Side-chain replacements in a nanobody directed at a MazG domain

A helical surface that sets glutamates and lysines beside exposed leucines poses a mixed chemical problem: a binder must cover nonpolar side chains while finding partners for the charged groups it draws out of water. The target here, a MazG nucleotide pyrophosphohydrolase domain-containing protein, presents such a surface to a nanobody of 118 residues. All structures and binding outcomes are computational estimates, and none has been measured.

Target sequence: MDDSAWATIAELNHWLTKDSELPPETQKILQILKITEEAGEVAEAVIGATGQNPRKGFSHSWADVEKELCDVIITSMVALTRLNPEAGAVFQRELRRVAERALGPS

Starting nanobody sequence: EVQLVESGGGVVQPGGSLRLSCAASGFTFSFRQMAWYRQAAGIERELIASIFAFGFTNYVDSVKGRFTISRDNSENTMYLQMNSLRAEDTGLYYCARIRDLLDEADYWGQGTLVTVSS

The two are predicted to dock like this:
């Protein structure tokens, strides 16, 4: 099951928590709630890349959208790892379930 | 263009109060974690308070109970109410926008000077 991406996420999770003065339960809750702020940053980047705010015009690029999508993915992986040290296995199991439902038995 | 403009600094006696403001533009303020940092002479900038878009606030121990961070999303403005000021609170106070990924500032204001002296 081990993926080098999930190993790197575990290191980032440790880095994010090693010097925190917050209680562990608070750190866990905040890490999960950060996902909502990251989703807002994706929306801002899309609005900017498409020029949908007439006062701002084309304030962002599609590369900015890619960066913000990566932030959501990474933040979510960190949050899942904080909930369950076997986050990679949890994710792969759910991915398999979704793929089987959507793509069907081959 | 992201801009952060601090105001409200000045000279105040120990035990006094000041309210700092940070006017934000060039991004969707209501989506972003924001923070106040301060820099005393010869010292690196230090985080003193932060506020998430969803309202959670965090303070370093040296300002807990004396400082209050707040935000008004309708005005794109963050505030720092500083009470019971001490000489060690003297410094340049910066508004910062925080990138949630690593809890690091990605944009800074110019700073507003707070001097606490008798």
């Amino acid at each position: 099951m081990d993926d080098s991406a999930w190993a790197t996420i575990a290191e980032l999770n440790h880095w994010l928590t090693k010097d925190s003065e917050l209680p562990p339960e608070t750190q866990k809750i905040l890490q999960i709630l950060k996902i909502t702020e990251e989703a807002g940053e994706v929306a801002e980047a899309v609005i900017g890349a498409t020029g949908q705010n007439p006062r701002k015009g084309f304030s962002h690029s599609w590369a900015d959208v890619e960066k913000e999508l990566c932030d959501v993915i990474i933040t979510s992986m960190v949050a899942l790892t904080r909930l369950n040290p076997e986050a990679g296995a949890v994710f792969q199991r759910e991915l398999r379930r979704v793929a089987e439902r959507a793509l069907g038995p081959s | 263009e992201v801009q952060l403009v601090e105001s409200g600094g000045g000279v105040v006696q120990p035990g006094g109060s000041l309210r700092l403001s940070c006017a934000a533009s060039g991004f969707t303020f209501s989506f972003r974690q924001m923070a106040w940092y301060r820099q005393a002479a010869g010292i690196e900038r230090e985080l003193i308070a932060s506020i998430f878009a969803f309202g959670f606030t965090n303070y370093v121990d040296s300002v807990k109970g004396r400082f209050t961070i707040s935000r008004d999303n309708s005005e794109n403005t963050m505030y720092l109410q500083m009470n019971s000021l001490r000489a060690e609170d003297t410094g340049l106070y910066y508004c910062a926008r925080i990138r949630d990924l690593l809890d690091e500032a990605d944009y800074w204001g110019q700073g507003t000077l707070v001097t606490v002296s008798s």

Numbering runs sequentially along each chain and follows no antibody scheme. Each variant is built on the running best, which is initially the starting nanobody.

The first variant combines T28->S, R99->E and D100->H. Binder T28 and D100 make backbone hydrogen bonds to target E44 and K34, respectively, and binder R99 forms a salt bridge with target D71. The modeled complex suggests that these replacements loosen binding relative to the running best. The variant cannot be placed reliably on the target. Reversing the charge opposite D71 may contribute, but no replacement is tested separately.

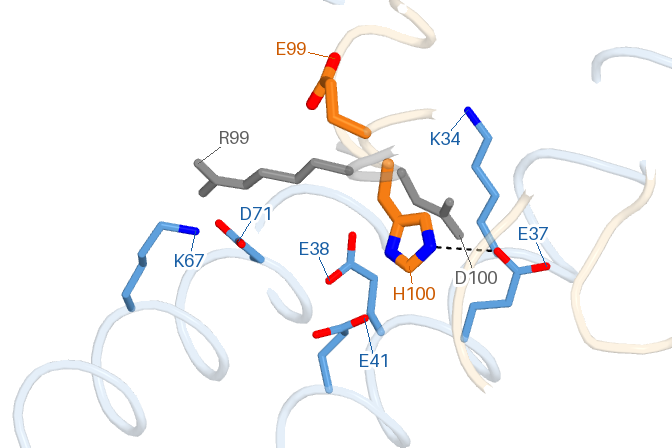
D100->H and R99->E near target K34, E37, K67 and D71, with old side chains gray, new ones orange and target residues blue. Throughout, dashed lines are the polar contacts of just the one model drawn; some don't hold up in repeat predictions, and the text doesn't count them.

R32->A shortens a CDR1 arginine that lies against target E41 and forms a salt bridge with it. Predicted affinity is lower than that of the running best. The new binding geometry is uncertain, but alanine has neither the reach nor the charge to pair with E41, which probably accounts for the loss.

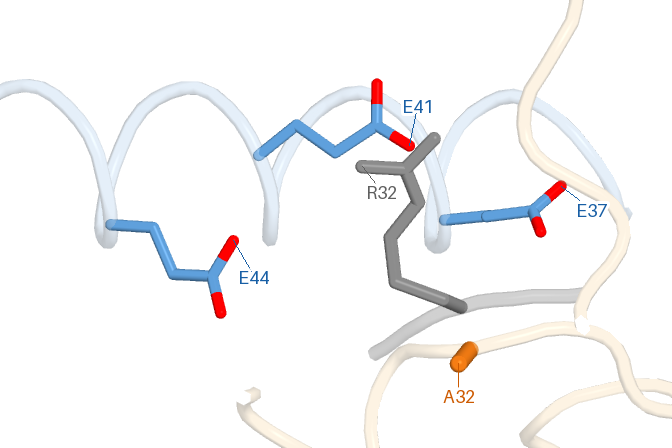
R32->A with target E37, E41 and E44.

F31->I changes the adjacent CDR1 residue, whose ring rests on target G40. The binder bearing this replacement is predicted to stick better than the running best. I31 touches both G40 and E41, and binder L101 gains contact with target D71. A smaller, branched side chain may let the nanobody settle more closely against the helix. F31->I is carried forward.

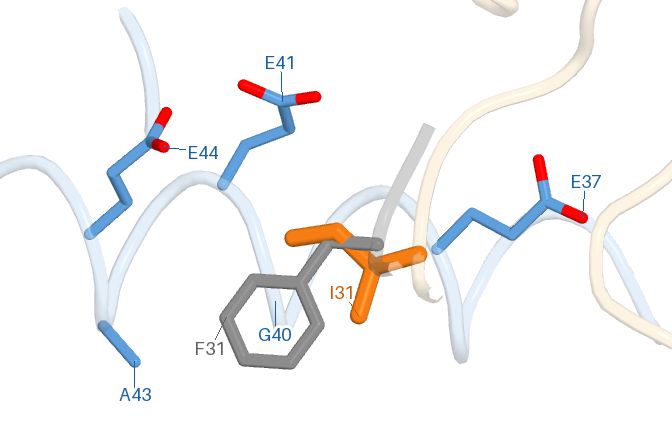
F31->I with target G40, E41 and their neighbors.

D100->N neutralizes a CDR3 aspartate that contacts target K34, makes a backbone hydrogen bond to it and lies near the acidic E37 and E38. Given this replacement, the binder is expected to bind far worse. No dependable arrangement of the complex emerges. Since asparagine is nearly the same size, the charge probably matters, with attraction to K34 outweighing repulsion from the glutamates.

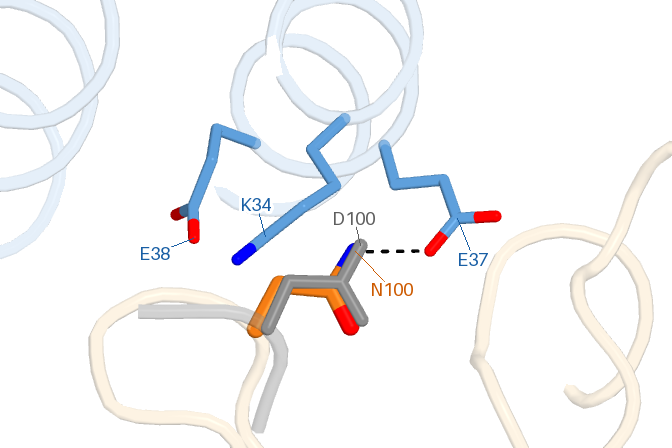
D100->N beside target K34, E37 and E38.

Q33->E alters a CDR1 glutamine that makes a backbone hydrogen bond to target E37. In predicted binding, the running best has a large advantage. The variant's contacts cannot be assigned with confidence, but a new carboxylate near E37 would plausibly be repelled. Even a residue that bonds through the backbone brings its side chain close to the target.

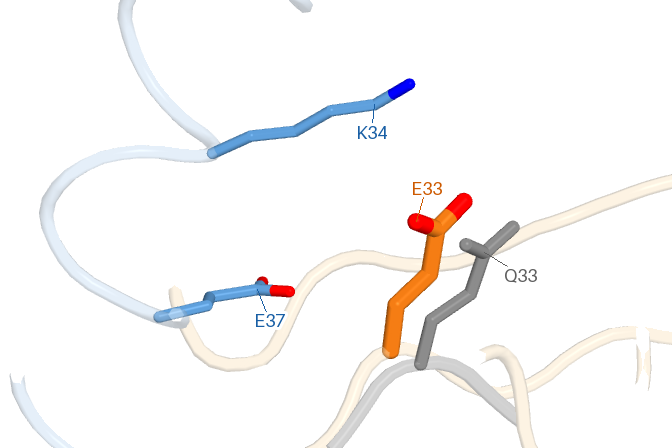
Q33->E beside target K34 and E37.

F27->K puts a positive charge in CDR1, replacing a ring that only grazes target E44 and K56. Here the replacement lowers predicted binding. K27 remains just as peripheral, while binder T28 loses its hydrogen bonds to E44 and binder I31 loses contact with G40. The phenylalanine may therefore support the loop shape that presents its neighbors to the target.

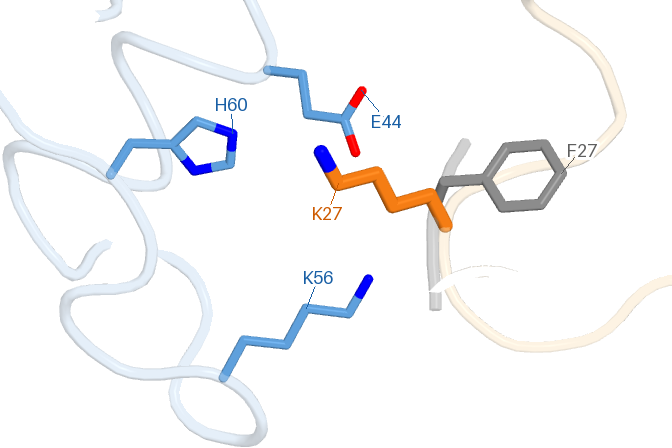
F27->K with target E44, K56 and H60.

L101->I shifts the branch point of a CDR3 residue that lies against target D71 and I74 and makes a backbone hydrogen bond to E38. The modeled complex suggests essentially no change in binding. Isoleucine retains the same contacts, so either isomer appears to fit. The running best keeps leucine.

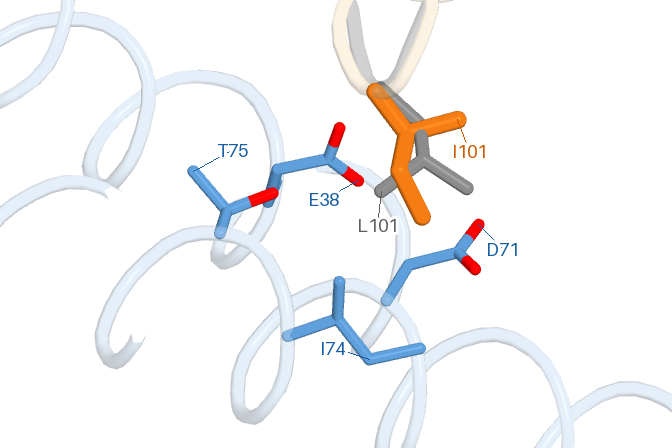
L101->I among target E38, D71, I74 and T75.

A53->S adds a hydroxyl to a CDR2 residue that touches target E37 and makes a backbone hydrogen bond to it. The variant's computed affinity is higher than that of the running best. Serine preserves these interactions and adds a side-chain hydrogen bond to E37, probably giving the carboxylate a partner at little cost in space. A53->S is carried forward.

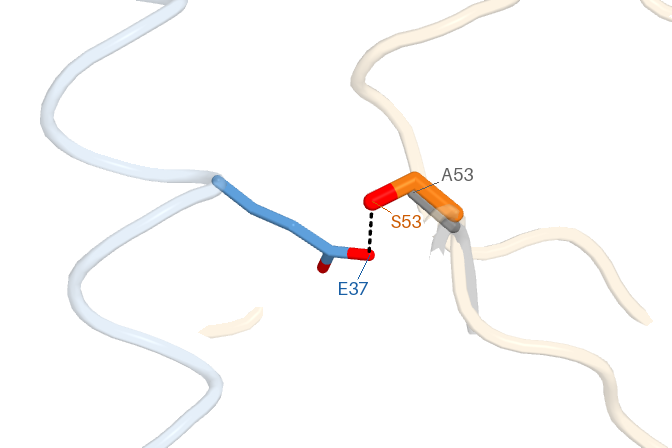
A53->S next to target E37.

F52->N substitutes a small amide for a CDR2 ring that lies across target L30 and K34. This binder is predicted to stick far worse than the running best. N52 only brushes L30 and E37, and the neighboring rings rearrange: binder F54 trades target L30 and E37 for T36, and binder F56 trades T26 for L33. F52 thus seems both to cover nonpolar surface and to position the loop.

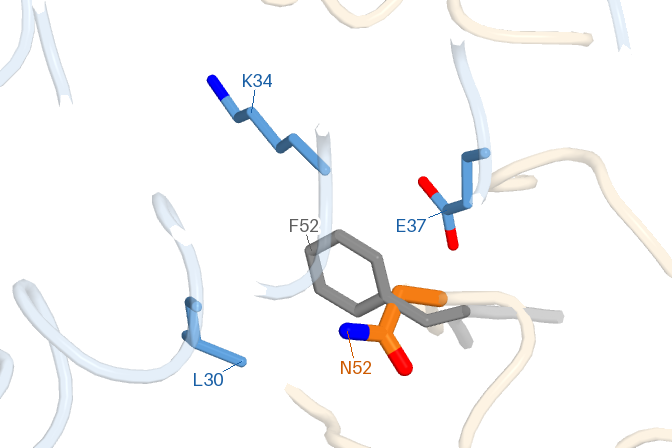
F52->N with target L30, K34 and E37.

F54->L replaces the CDR2 ring that contacts target L30, L33 and E37. With leucine here, the binder is expected to bind worse. L54 makes only a glancing contact with target T36, and binder F52 and F56 shift their contacts. Hydrophobicity alone appears insufficient, perhaps because spanning this patch takes the breadth of a ring.

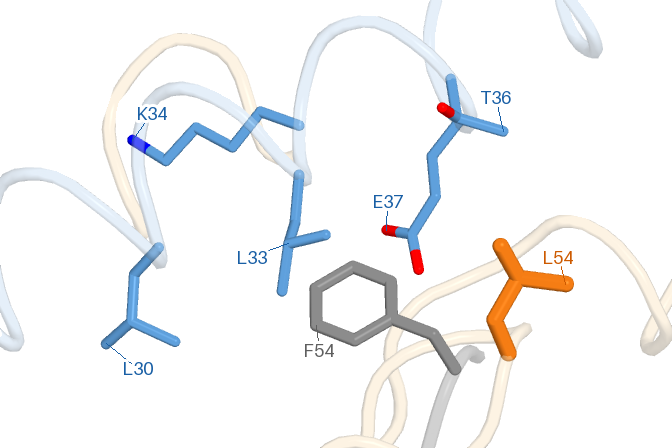
F54->L with target L30, L33, T36 and E37.

N58->P changes a CDR2 residue that touches L22 in a target loop. The computed comparison with the running best is a tie. Proline still meets L22, which suggests that the contact does not depend on the asparagine amide. The replacement is not retained.

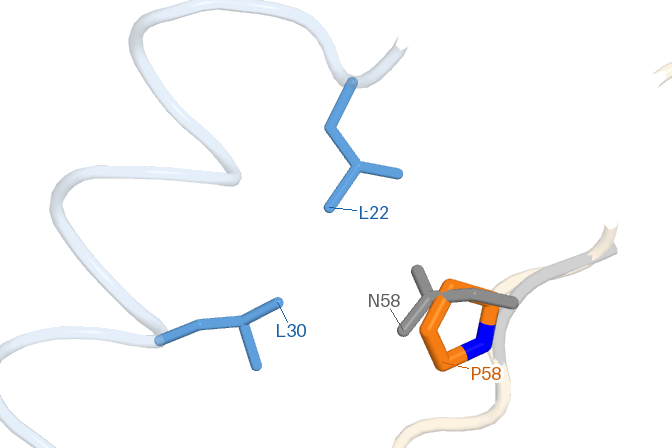
N58->P near target L22 and L30.

T28->I, R32->G and D100->Y are made together. The original residues supply, respectively, hydrogen bonds to target E44, the salt bridge to E41 and contact with K34. Here the combination sharply lowers predicted binding. The model settles on no clear binding mode. The result agrees with the earlier losses on removing charge at binder positions 32 and 100, although each replacement's share is unknown.

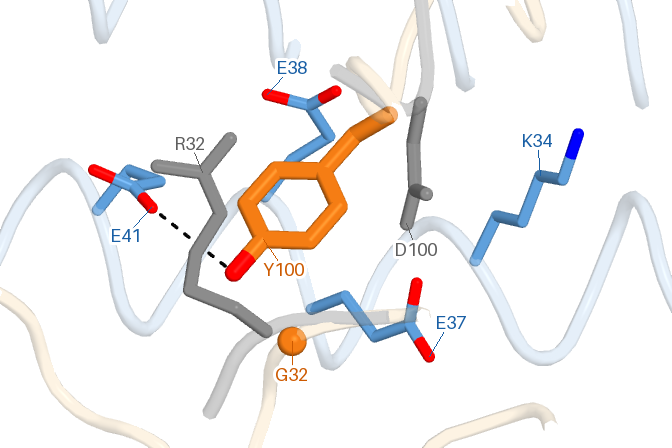
D100->Y and R32->G with target K34, E37, E38 and E41.

S53->M exchanges the serine that hydrogen-bonds to target E37 for a longer, nonpolar residue. Modeling suggests that this greatly loosens binding relative to the running best. The variant's position is unresolved, but methionine lacks the hydroxyl and is probably too large for a site so close to the helix.

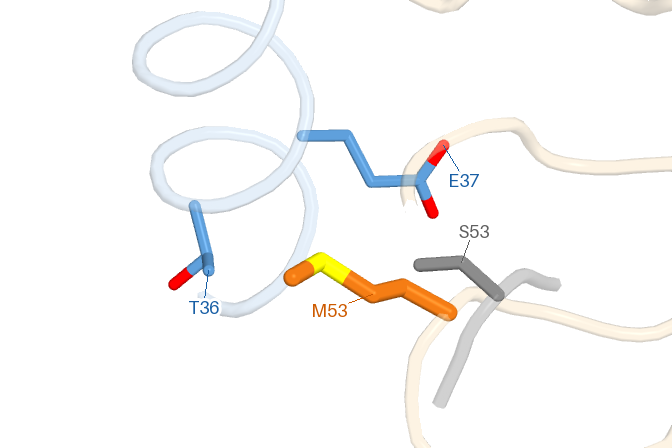
S53->M beside target T36 and E37.

The next variant combines N58->I, L101->I and L102->I. In the running best, N58 touches target L22, L101 meets D71 and I74, and L102 rests on W15. Predicted affinity is higher. The isoleucines keep all these contacts, and I101 makes the backbone hydrogen bond to target E38 that L101 lacks at this stage. A better nonpolar fit is plausible, but no single replacement can be credited, and L101->I alone was neutral earlier. All three are carried forward.

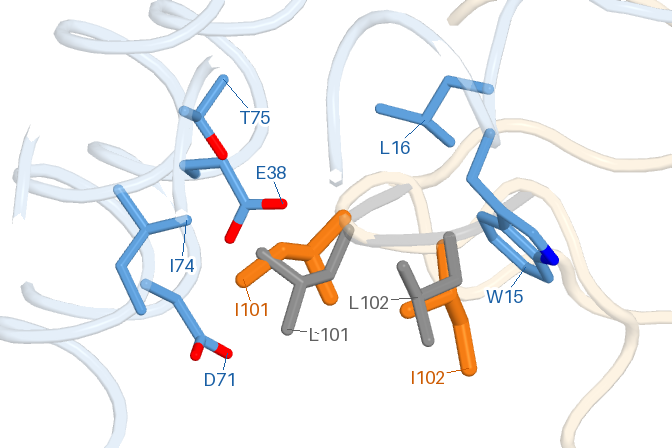
L101->I and L102->I with target W15, E38, D71 and I74.

F52->N, D100->R and I102->L together alter the ring on target L30 and K34, the aspartate beside K34 and the contact with W15. The resulting binder is predicted to stick far worse than the running best. R100 gains a salt bridge to target E37 but brings positive charge near K34, while L102 still touches W15. N52 makes little contact and binder F54 again leaves L30 and E37, so the disruption seen with F52->N alone may explain much of the loss.

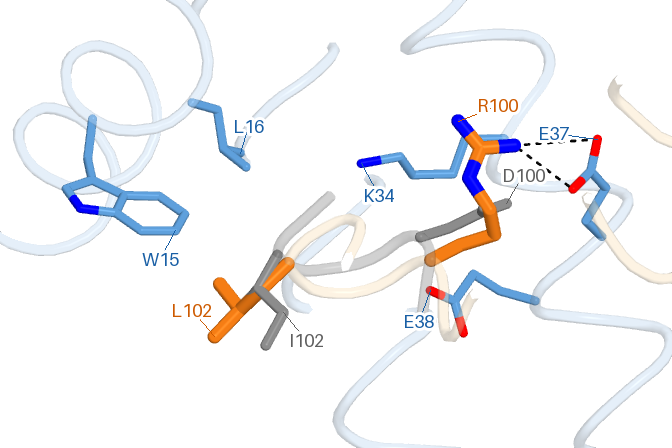
D100->R and I102->L with target W15, K34, E37 and E38.

S53->K places a lysine where serine hydrogen-bonds to target E37. Given this replacement, the binder is expected to bind far worse. No trustworthy geometry is obtained. Although the charges are complementary, the similar result with methionine suggests that a long side chain has no room here.

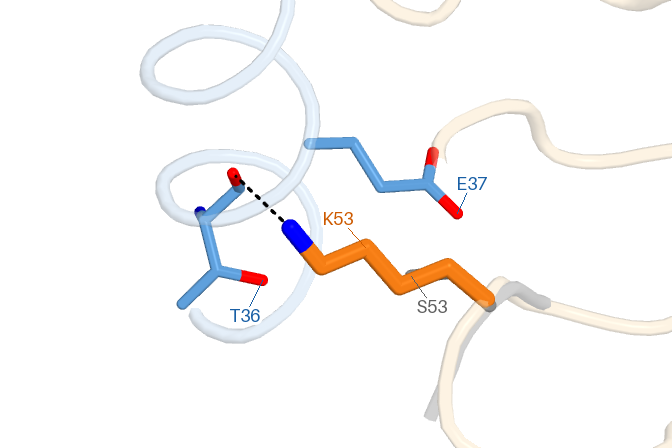
S53->K beside target T36 and E37.

R32->K changes the cationic group that pairs with target E41. The predicted binding advantage goes to the running best. Lysine keeps both the packing and the salt bridge, so the local contacts do not explain the loss. Binder I101 does lose its backbone hydrogen bond to target E38, hinting that arginine's reach or shape helps to seat the nanobody.

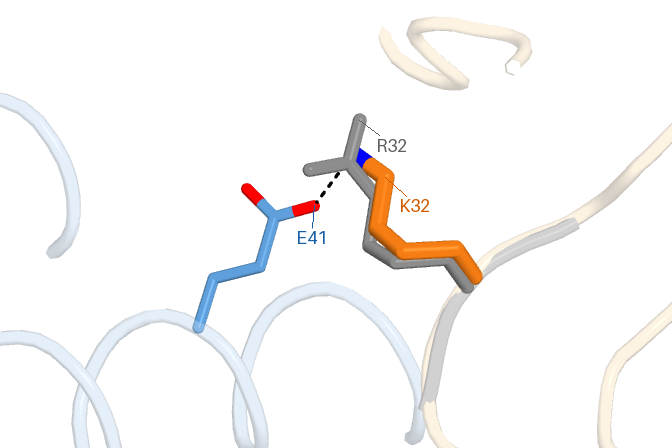
R32->K opposite target E41.

T28->R, I31->L and S53->N change the residues that meet target E44, G40 and E41, and E37, respectively. Here the replacements greatly lower computed binding. The complex is too uncertain for contacts to be read. Crowding at binder position 53 would fit the methionine and lysine results, but either CDR1 replacement could also contribute.

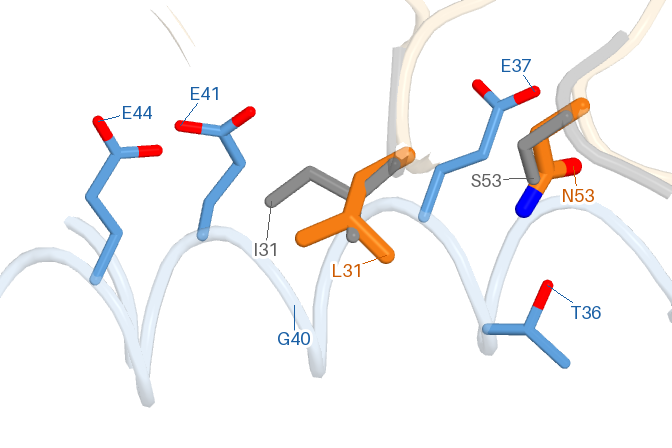
I31->L and S53->N with target E37, G40, E41 and E44.

F52->E puts a carboxylate in place of the ring on target L30 and K34. The modeled complex suggests looser binding than in the running best. E52 forms a salt bridge with K34 but gives up L30 and sits near the like-charged E37, while binder D100 and I101 lose their backbone hydrogen bonds to the target. The new ion pair apparently cannot repay these costs.

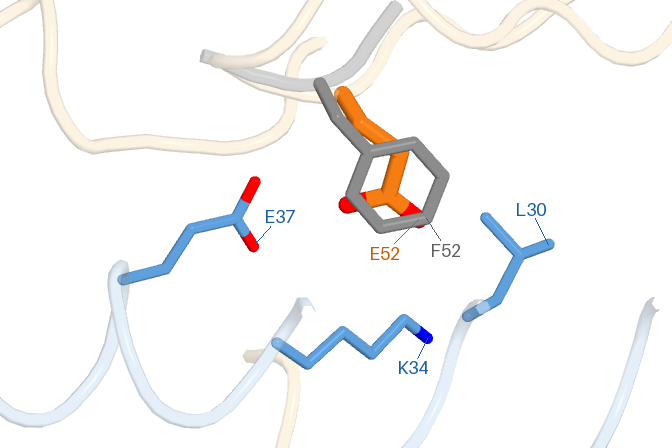
F52->E with target L30, K34 and E37.

The best design overall carries F31->I, A53->S, N58->I, L101->I and L102->I. It is predicted to bind far better than the starting nanobody, although confidence in its modeled interface is only moderate.

Final nanobody sequence: EVQLVESGGGVVQPGGSLRLSCAASGFTFSIRQMAWYRQAAGIERELIASIFSFGFTIYVDSVKGRFTISRDNSENTMYLQMNSLRAEDTGLYYCARIRDIIDEADYWGQGTLVTVSS

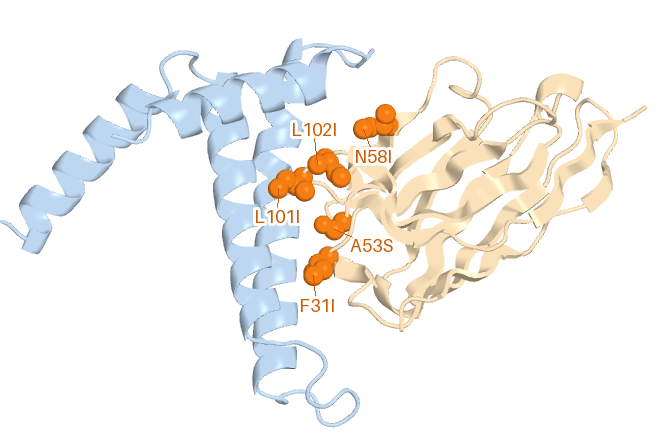
The final complex, with the target pale blue, the binder pale orange and side chains that differ from the start as orange spheres.

The predictions favor a binder that covers the nonpolar patch at target T26, L30 and L33 with the CDR2 rings F52, F54 and F56, although F56 is not itself varied. They also favor aliphatic residues at binder position 31 against target G40 and E41, at 58 against L22, at 101 against D71 and I74, and at 102 against W15. Isoleucine serves at each, with the gain at the last three seen only as a group.

Against the charged part of the site, the predictions favor a small hydrogen-bond donor, serine, at binder position 53 for target E37, arginine at 32 for E41, and aspartate at 100 for K34. Binder T28, R99 and D103 add polar contacts to target E44, D71 and K34, respectively, whose individual worth is untested. The changes to avoid are long side chains at 53, a negative charge at 33, loss of the charge at 32 or 100, and removal of the rings at 27, 52 or 54. In these models, an opportunity to pair charges is not enough to justify crowding the helix or giving up aromatic packing.